Q: An exposed methionine sits in the middle of the site on our target, a DNA-binding NtrC family response regulator from Pseudoxanthomonas. The binder is a nanobody, and both chains are numbered sequentially from their first residue. What does the starting complex look like?
Target sequence: MEKVRRVLFVEDEPDIAEVVADALSSEGFEVCVAANGRDALELLHTGIPFDSVITDVSMPDGVSGIDVAHEAARLNPAAKIIVASGHQLGHLPQLPERFEFIPKPYRLMGLLNAIS
Starting nanobody: EVQLVESGGGLVQTGGSLRLSCTASGSILSFYEMGWYRQVPGTQYELVAGIIYIGITYYEDSVKGRFTISRDNAKNTLYLQMNSLKPEDTGMYYCAGVSFSGGGLSWGQGTQVTVSS

A model of the two together, with the target as the first chain:
Amino acid sequence: MEKVRRVLFVEDEPDIAEVVADALSSEGFEVCVAANGRDALELLHTGIPFDSVITDVSMPDGVSGIDVAHEAARLNPAAKIIVASGHQLGHLPQLPERFEFIPKPYRLMGLLNAIS
Amino acid sequence: EVQLVESGGGLVQTGGSLRLSCTASGSILSFYEMGWYRQVPGTQYELVAGIIYIGITYYEDSVKGRFTISRDNAKNTLYLQMNSLKPEDTGMYYCAGVSFSGGGLSWGQGTQVTVSS
Repeated sequence: MEKVRRVLFVEDEPDIAEVVADALSSEGFEVCVAANGRDALELLHTGIPFDSVITDVSMPDGVSGIDVAHEAARLNPAAKIIVASGHQLGHLPQLPERFEFIPKPYRLMGLLNAIS
Repeated sequence: EVQLVESGGGLVQTGGSLRLSCTASGSILSFYEMGWYRQVPGTQYELVAGIIYIGITYYEDSVKGRFTISRDNAKNTLYLQMNSLKPEDTGMYYCAGVSFSGGGLSWGQGTQVTVSS
């Protein structure tokens, strides 16, 4: 009954996106990468169920990672939602208690615990 | 594939110090993140300390103030300075790294640290 754990990873920096996605894939996750919030929303709306979403807060296309996080949570109430930022938590909009916050730069050796 | 080889482990009394080294077969600048794990007998692997490519370091709470992670890019070597050692620090210590070029987590073979009462 075990199914592949699927992750939506939203990151606009290509080199960071590649290294994080590779780390997650090496641990057995199926990773879909979106380079901006618009592409992330499109992926969410394809009907693909994501068990976890990791999203950067600030993105160049005006769709915030917080918007992506809320839509992901709406579509799958059981999904693990992780919001990443270089800013301190106090400088971010009020986040729902179920959302997990992690600082950037990503600590990849610890990131896998957050989504498992 | 960059290989990692640890050294510097040994037997030391409580309160003593050891410096672990991890020599890479290539540039450690190729790593996004490097760190030290330990496995205490009968337990899971525990991340002890890490360093991210821009120089930010972090530590597991039980070793803060006692252990220092550092690197020497010219020597392609990662260090763990362990001070004020306790019997609870006994274990096999592994150097690990996540490369920018992919391939998952690279591990060394480990070096034994034994802290006697």

A: The methionine is the target's M109, and the nanobody surrounds it with E33 from CDR1, Y37 and L47 from the framework, and V98 and L105 from CDR3. Around it, the target offers three other kinds of surface. One is a greasy patch of I16, V19 and L108, where the binder's Y32 lies. Another is the loop P105, Y106 and R107, which faces CDR2. The last is an acidic edge that includes D15 and D22, near CDR3. Binding effects here are judged on a computer, from how a model rates each interface; the structures are modelled too, and nothing is measured.

Q: Take Y32 first. In the starting design it packs against the target's I16, V19, Y106 and L108, and its side chain hydrogen-bonds to the backbone of Y106. What does the mutant Y32H/G102W do?

A: It is predicted to be very harmful, so the starting design remains the parent sequence. The model no longer places either new side chain with confidence, and all the contacts of Y32 go with it. G102, in CDR3, has only a marginal contact with the target's D22 to begin with. Histidine is smaller and more polar than tyrosine, which probably suits a greasy patch less well, but the two replacements come together and their shares can't be separated.

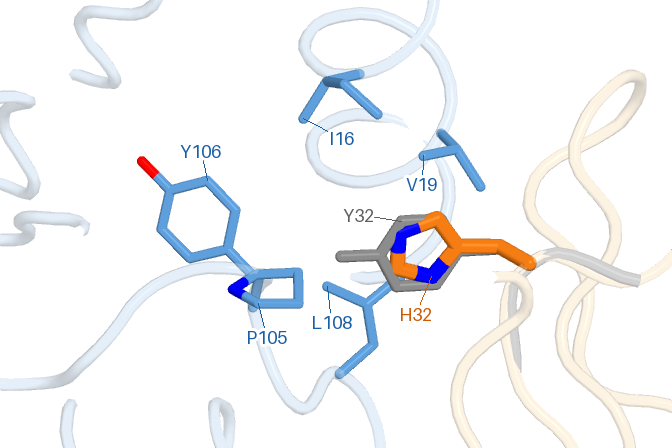
Close-up of Y32H, with the variant laid onto the earlier design's pose, the old side chain in gray, the new one in orange, and the target's I16, V19, P105, Y106 and L108 in blue. Dashes in these pictures mark polar contacts in a single prediction; the description keeps to bonds found in a majority of the models.

Q: Next, CDR2. I54 and I56 both pack on the target's P105. What happens in the mutant I54T/I56S/G97Y, where the third replacement is in CDR3, at the edge of M109?

A: Predicted affinity is higher, and all three replacements enter the parent sequence. The contacts don't explain why. T54 keeps only a faint touch on P105, S56 has no lasting contact with the target, and Y97 sits no closer to M109 than the glycine did. A backbone hydrogen bond from the binder's G103 to the target's D22 is also lost. At least the two isoleucines' packing on P105 seems dispensable in this combination.

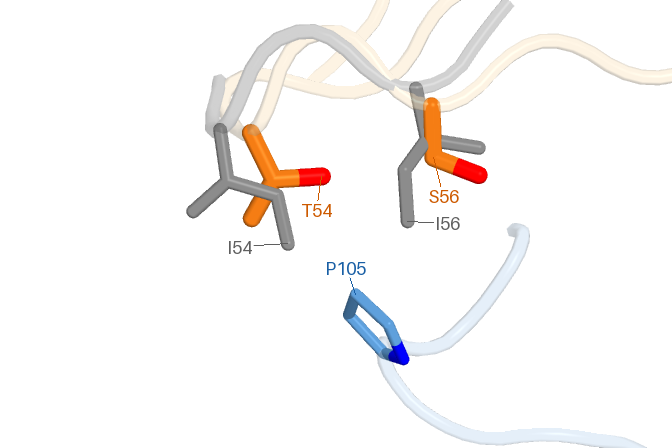
Close-up of I54T and I56S, with the target's P105.

Q: L29 is in CDR1 and has no steady contact with the target. What does the mutant L29S do?

A: It is predicted to be helpful, and S29 joins the parent sequence. The new serine doesn't touch the target either, and the one recorded change is a loss, the backbone hydrogen bond from the binder's G104 to the target's S26. Swapping a greasy side chain for a small polar one may suit a position off the interface, but the contacts themselves give no reason for the gain.

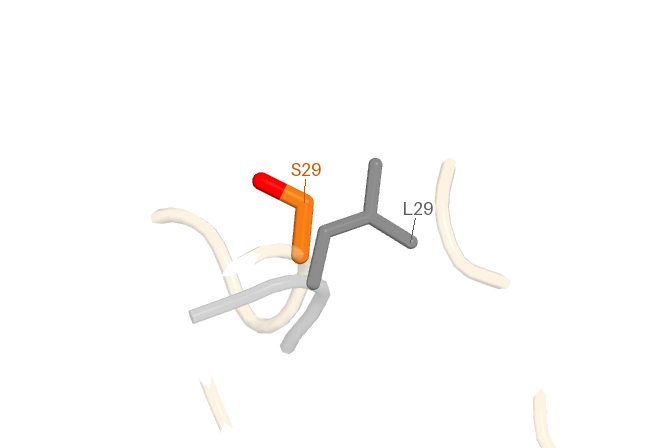
Close-up of L29S, where no target residue is close enough to be drawn.

Q: Now the surroundings of M109. L105 packs on it, while G35 and A96 only graze it. What about the mutant G35N/A96G/L105W?

A: The prediction is much lower affinity, so the parent sequence stays as it is. W105 still packs on M109, and the binder's F100 picks up the target's D15. But E33 loses both its packing on M109 and its hydrogen bond to that residue's backbone, and Y32 loses Y106. Larger side chains at 35 and 105 may crowd this pocket, though three replacements at once leave the cause open.

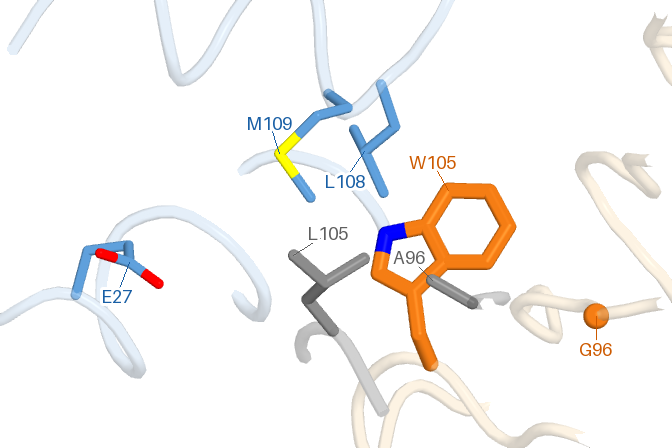
Close-up of L105W and A96G, with the target's E27, L108 and M109.

Q: Two aromatic residues come next. Y58, in CDR2, packs on the target's R107, and F100, in CDR3, packs on V19. How does the mutant Y58S/F100W fare?

A: This one is predicted to be helpful, and both replacements are carried forward. S58 still packs on R107 despite its size. W100 keeps V19 and adds the target's D15 and I16, while I52 loses its packing on R107. The broader aromatic surface of tryptophan is a plausible reason for the wider contact, but the pair is tested together, so neither replacement can claim the gain.

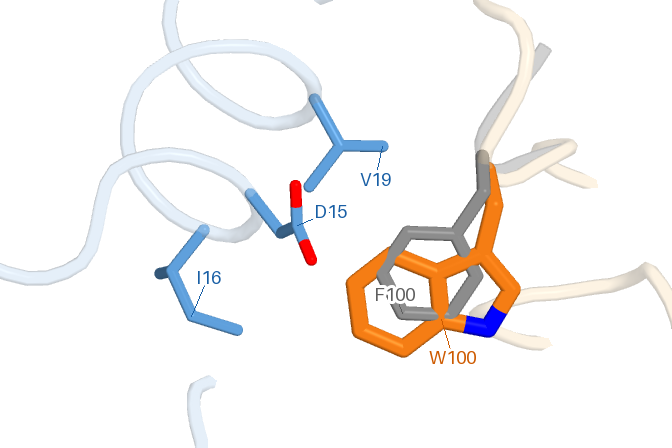
Close-up of F100W, with the target's D15, I16 and V19.

Q: Still in CDR3, V98 now packs on the target's L108, and S101 has no steady contact. What does the mutant V98I/S101R do?

A: Predicted affinity rises again, and I98 and R101 become part of the parent sequence. I98 holds L108 and also packs on M109, as one might expect from a slightly larger greasy side chain between two greasy residues. R101 makes no steady contact with the target. The visible change is therefore at 98, although the mutant doesn't prove that V98I alone is responsible.

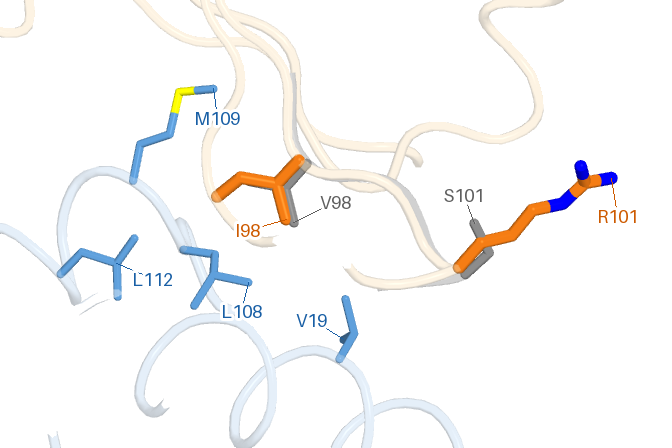
Close-up of V98I and S101R, with the target's V19, L108, M109 and L112.

Q: Back to position 58, where the parent sequence now has serine against the target's R107. What if it becomes glutamine, in the mutant S58Q?

A: That is predicted to be harmful, and S58 stays. Q58 still packs on R107, and I52 even gains contacts with the target's Y106 and R107. So the interface looks fuller while the prediction gets worse, and the contacts don't say why. The replacement is alone here, so the loss does belong to the glutamine.

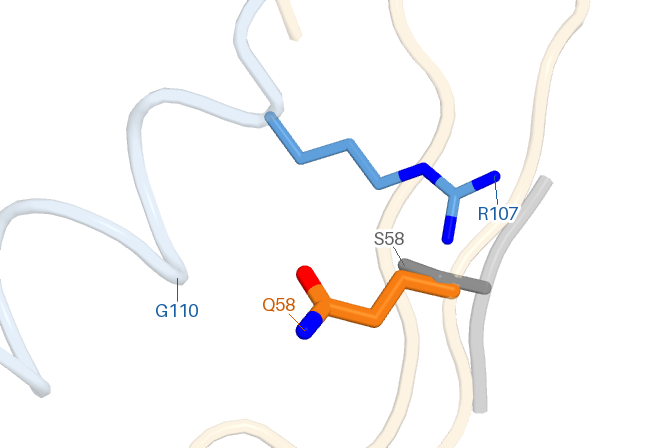
Close-up of S58Q, with the target's R107 and G110.

Q: I52 and Y53, both in CDR2, pack on the target's P105 in the parent sequence. What does the mutant I52T/Y53N do?

A: It is predicted to be very harmful, and neither replacement is kept. The model can't settle on a position for T52 or N53, so the packing on P105 is no longer supported. Both new side chains are smaller and more polar than the old ones, which probably makes them poorer partners for a proline. Which of the two matters more remains unknown.

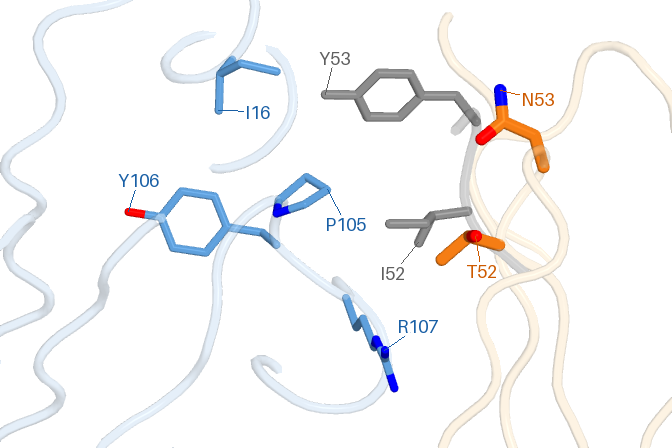
Close-up of I52T and Y53N, with the target's I16, P105, Y106 and R107.

Q: Suppose 52 stays greasy and 100 goes back to phenylalanine, in the mutant I52L/W100F?

A: Predicted affinity is lower, so I52 and W100 remain in the parent sequence. L52 reaches more of the target than I52 does, packing on P105, Y106 and R107. F100 reaches less, keeping V19 but giving up D15 and I16. The smaller aromatic surface at 100 may outweigh the extra contacts at 52, but that is only an inference from a double change.

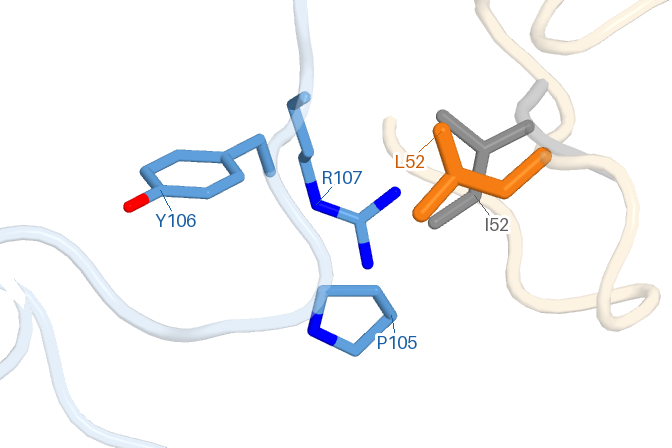
Close-up of I52L, with the target's P105, Y106 and R107.

Q: G35 appeared earlier in a triple mutant. What does G35N do alone?

A: Alone, it is predicted to be very harmful, and the glycine stays. N35 does no more than graze M109, while the binder's Y37 and L47 lose their packing on that methionine and Y32 loses Y106. There are gains elsewhere: I52 packs on R107, Y53 on I16, and S58 hydrogen-bonds to R107. They don't rescue the prediction. Asparagine is much bulkier than glycine, and it probably disturbs the neighbors that hold M109.

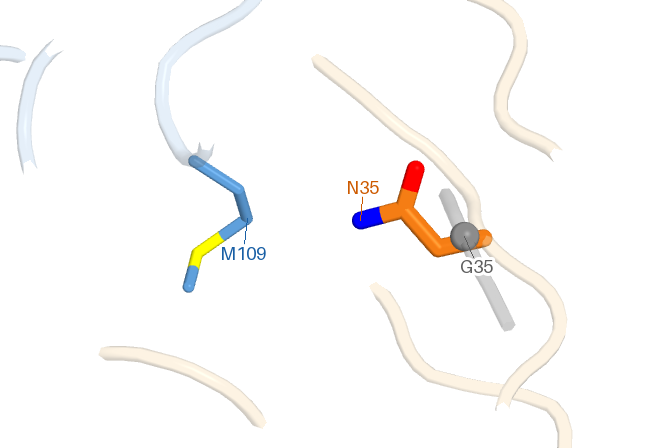
Close-up of G35N, with the target's M109.

Q: Serine is smaller than asparagine. How does the mutant G35S compare?

A: It is also predicted to be harmful, though less severely than G35N, and the parent sequence is unchanged. S35 actually packs on M109, I52 gains R107, and the backbone of S56 gains a hydrogen bond to R107. More contacts again come with a worse prediction. Since the bulkier asparagine costs more than serine, size at this position is the likeliest problem.

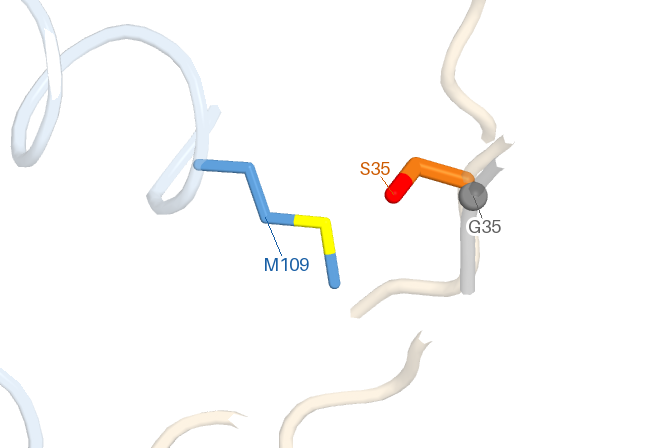
Close-up of G35S, with the target's M109.

Q: What about a charge against the methionine, in the mutant S58V/L105R?

A: Predicted affinity is much lower, and both replacements are dropped. R105 still packs on M109 and V58 on R107, while L47 and I52 gain contacts around R107. E33, however, loses its packing on M109 and its hydrogen bond to the backbone there, and Y32 loses Y106. A positive charge is probably a poor swap for leucine against a greasy methionine, but S58V could contribute to the damage.

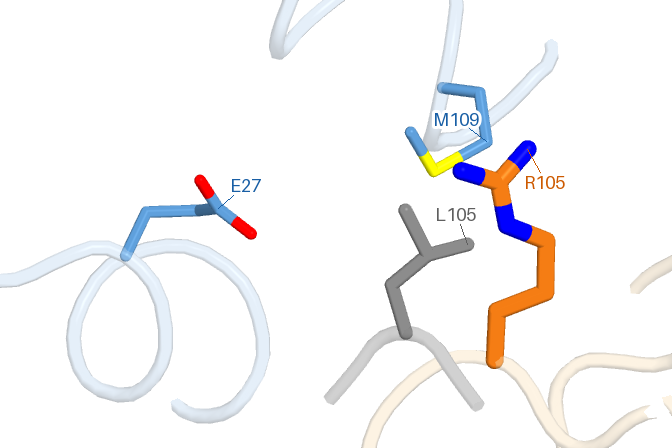
Close-up of L105R, with the target's E27 and M109.

Q: E33 keeps coming up. It packs on the target's R107 and M109, and its side chain hydrogen-bonds to the backbone of L108 and M109. What does the mutant E33T do?

A: It is predicted to be very harmful, so E33 stays. T33 has no reliable placement in the model, and the whole set of contacts loses its support. Threonine is shorter and carries no charge, so it probably can't replace glutamate beside the target's positively charged R107. This is a single replacement, so the loss is its own.

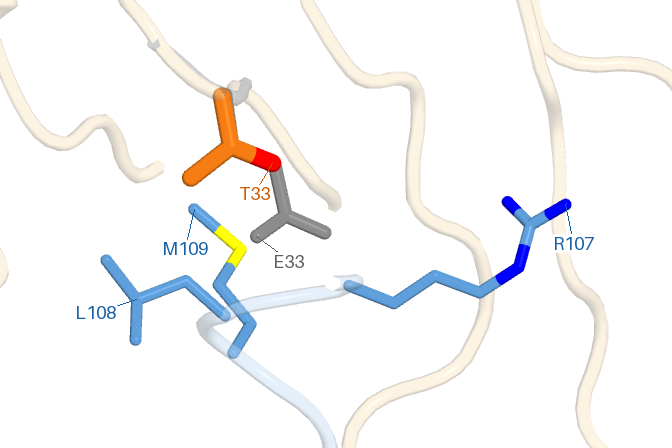
Close-up of E33T, with the variant laid onto the earlier design's pose and the target's R107, L108 and M109.

Q: In the parent sequence, Y32 packs on the target's V19, Y106 and L108 and still hydrogen-bonds to the backbone of Y106. Would a purely greasy side chain do, in the mutant Y32L?

A: The prediction says no: affinity falls steeply, and Y32 is retained. The model gives L32 no dependable position. Leucine is greasy enough for V19 and L108, but it has neither an aromatic ring nor a polar group for the hydrogen bond, which is a likely reason for the loss. Here the replacement at 32 stands alone.

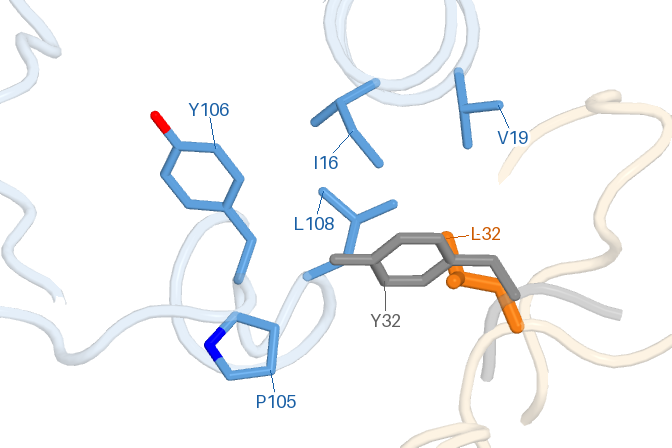
Close-up of Y32L, with the target's I16, V19, P105, Y106 and L108.

Q: And isoleucine at 32, with two CDR3 replacements at positions that barely meet the target, in the mutant Y32I/A96Y/S99L?

A: This is predicted to be very harmful as well, and nothing is carried forward. None of the three new side chains is placed with confidence. Isoleucine lacks the same features as leucine, so Y32I is probably enough to do the damage, but A96Y and S99L can't be cleared.

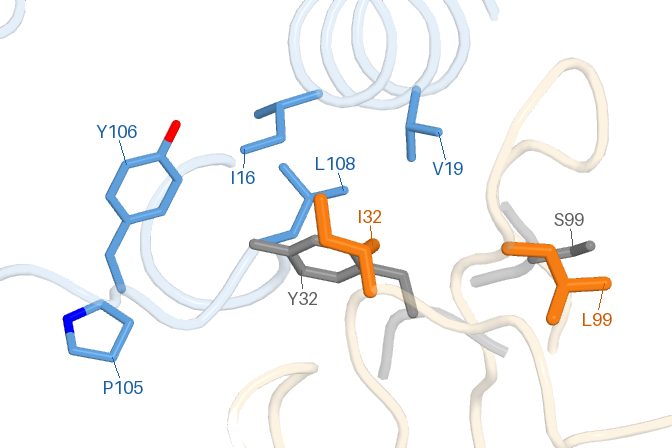
Close-up of Y32I and S99L, with the target's I16, V19, P105, Y106 and L108.

Q: S56 now hydrogen-bonds to the target's R107, while F31, in CDR1, has no steady contact. What does the mutant F31L/S56Y do?

A: Predicted affinity drops sharply, and the parent sequence keeps F31 and S56. Neither new side chain settles in the model, and the contact between S56 and R107 is lost from view. Tyrosine is far bulkier than serine, which may not suit this spot, but F31L comes with it and the two aren't separated.

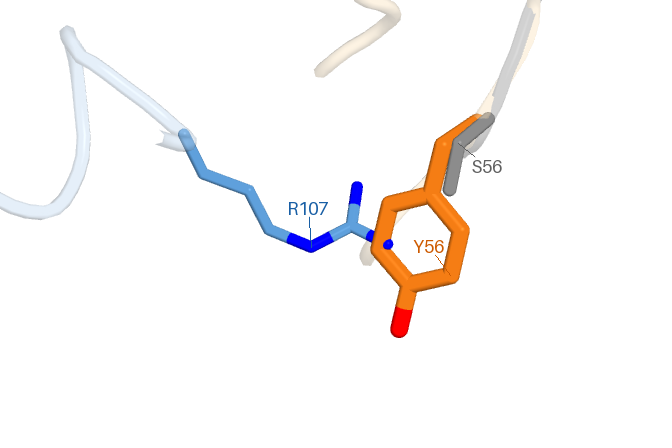
Close-up of S56Y, with the variant laid onto the earlier design's pose and the target's R107.

Q: Which sequence is best overall, then?

A: It is the parent sequence as it has stood since V98I/S101R. Relative to the starting design it carries L29S, I54T, I56S, Y58S, G97Y, V98I, F100W and S101R, and its predicted affinity is far higher.
Final nanobody: EVQLVESGGGLVQTGGSLRLSCTASGSISSFYEMGWYRQVPGTQYELVAGIIYTGSTSYEDSVKGRFTISRDNAKNTLYLQMNSLKPEDTGMYYCAYISWRGGGLSWGQGTQVTVSS

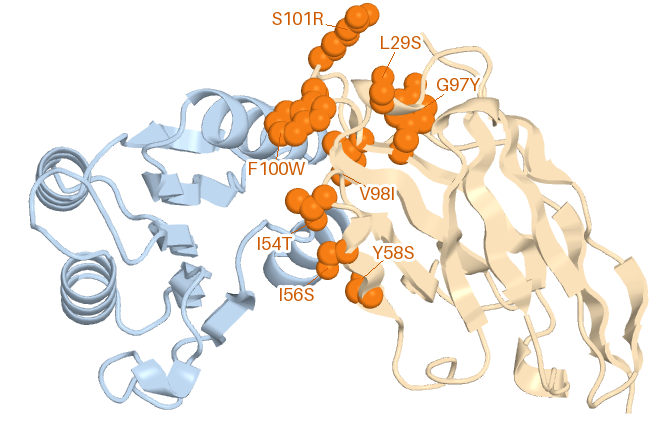
The whole final complex, with the target in pale blue, the binder in pale orange, and the side chains that differ from the start as orange spheres.

Q: What does this target want from a binder?

A: The predictions favor a tyrosine at 32, which combines an aromatic ring with a hydrogen bond to the backbone of the target's Y106; leucine fails alone, and histidine and isoleucine fail in company. They favor glutamate at 33, beside R107 and M109. Around M109 they favor leucine at 105 and a glycine at 35, where even serine costs affinity. Tryptophan and arginine at 105 do badly, but only alongside other replacements.

In CDR3, isoleucine at 98 and a broad aromatic at 100 look favorable against the greasy patch, though each arrives with a partner. In CDR2, I52 and Y53 are best left to cover P105, and small serines at 56 and 58 go well with R107. Glutamine at 58 is clearly worse, while the evidence against tyrosine at 56 and valine at 58 is mixed with other changes.

The things to avoid are bulk at 35, loss of the tyrosine at 32 or the glutamate at 33, and, more tentatively, polar side chains against P105 or a charge against M109. Counting contacts is a poor guide too, since S58Q and G35S both gain some and are still predicted to bind less well. Whether any of these nanobodies really binds is unknown.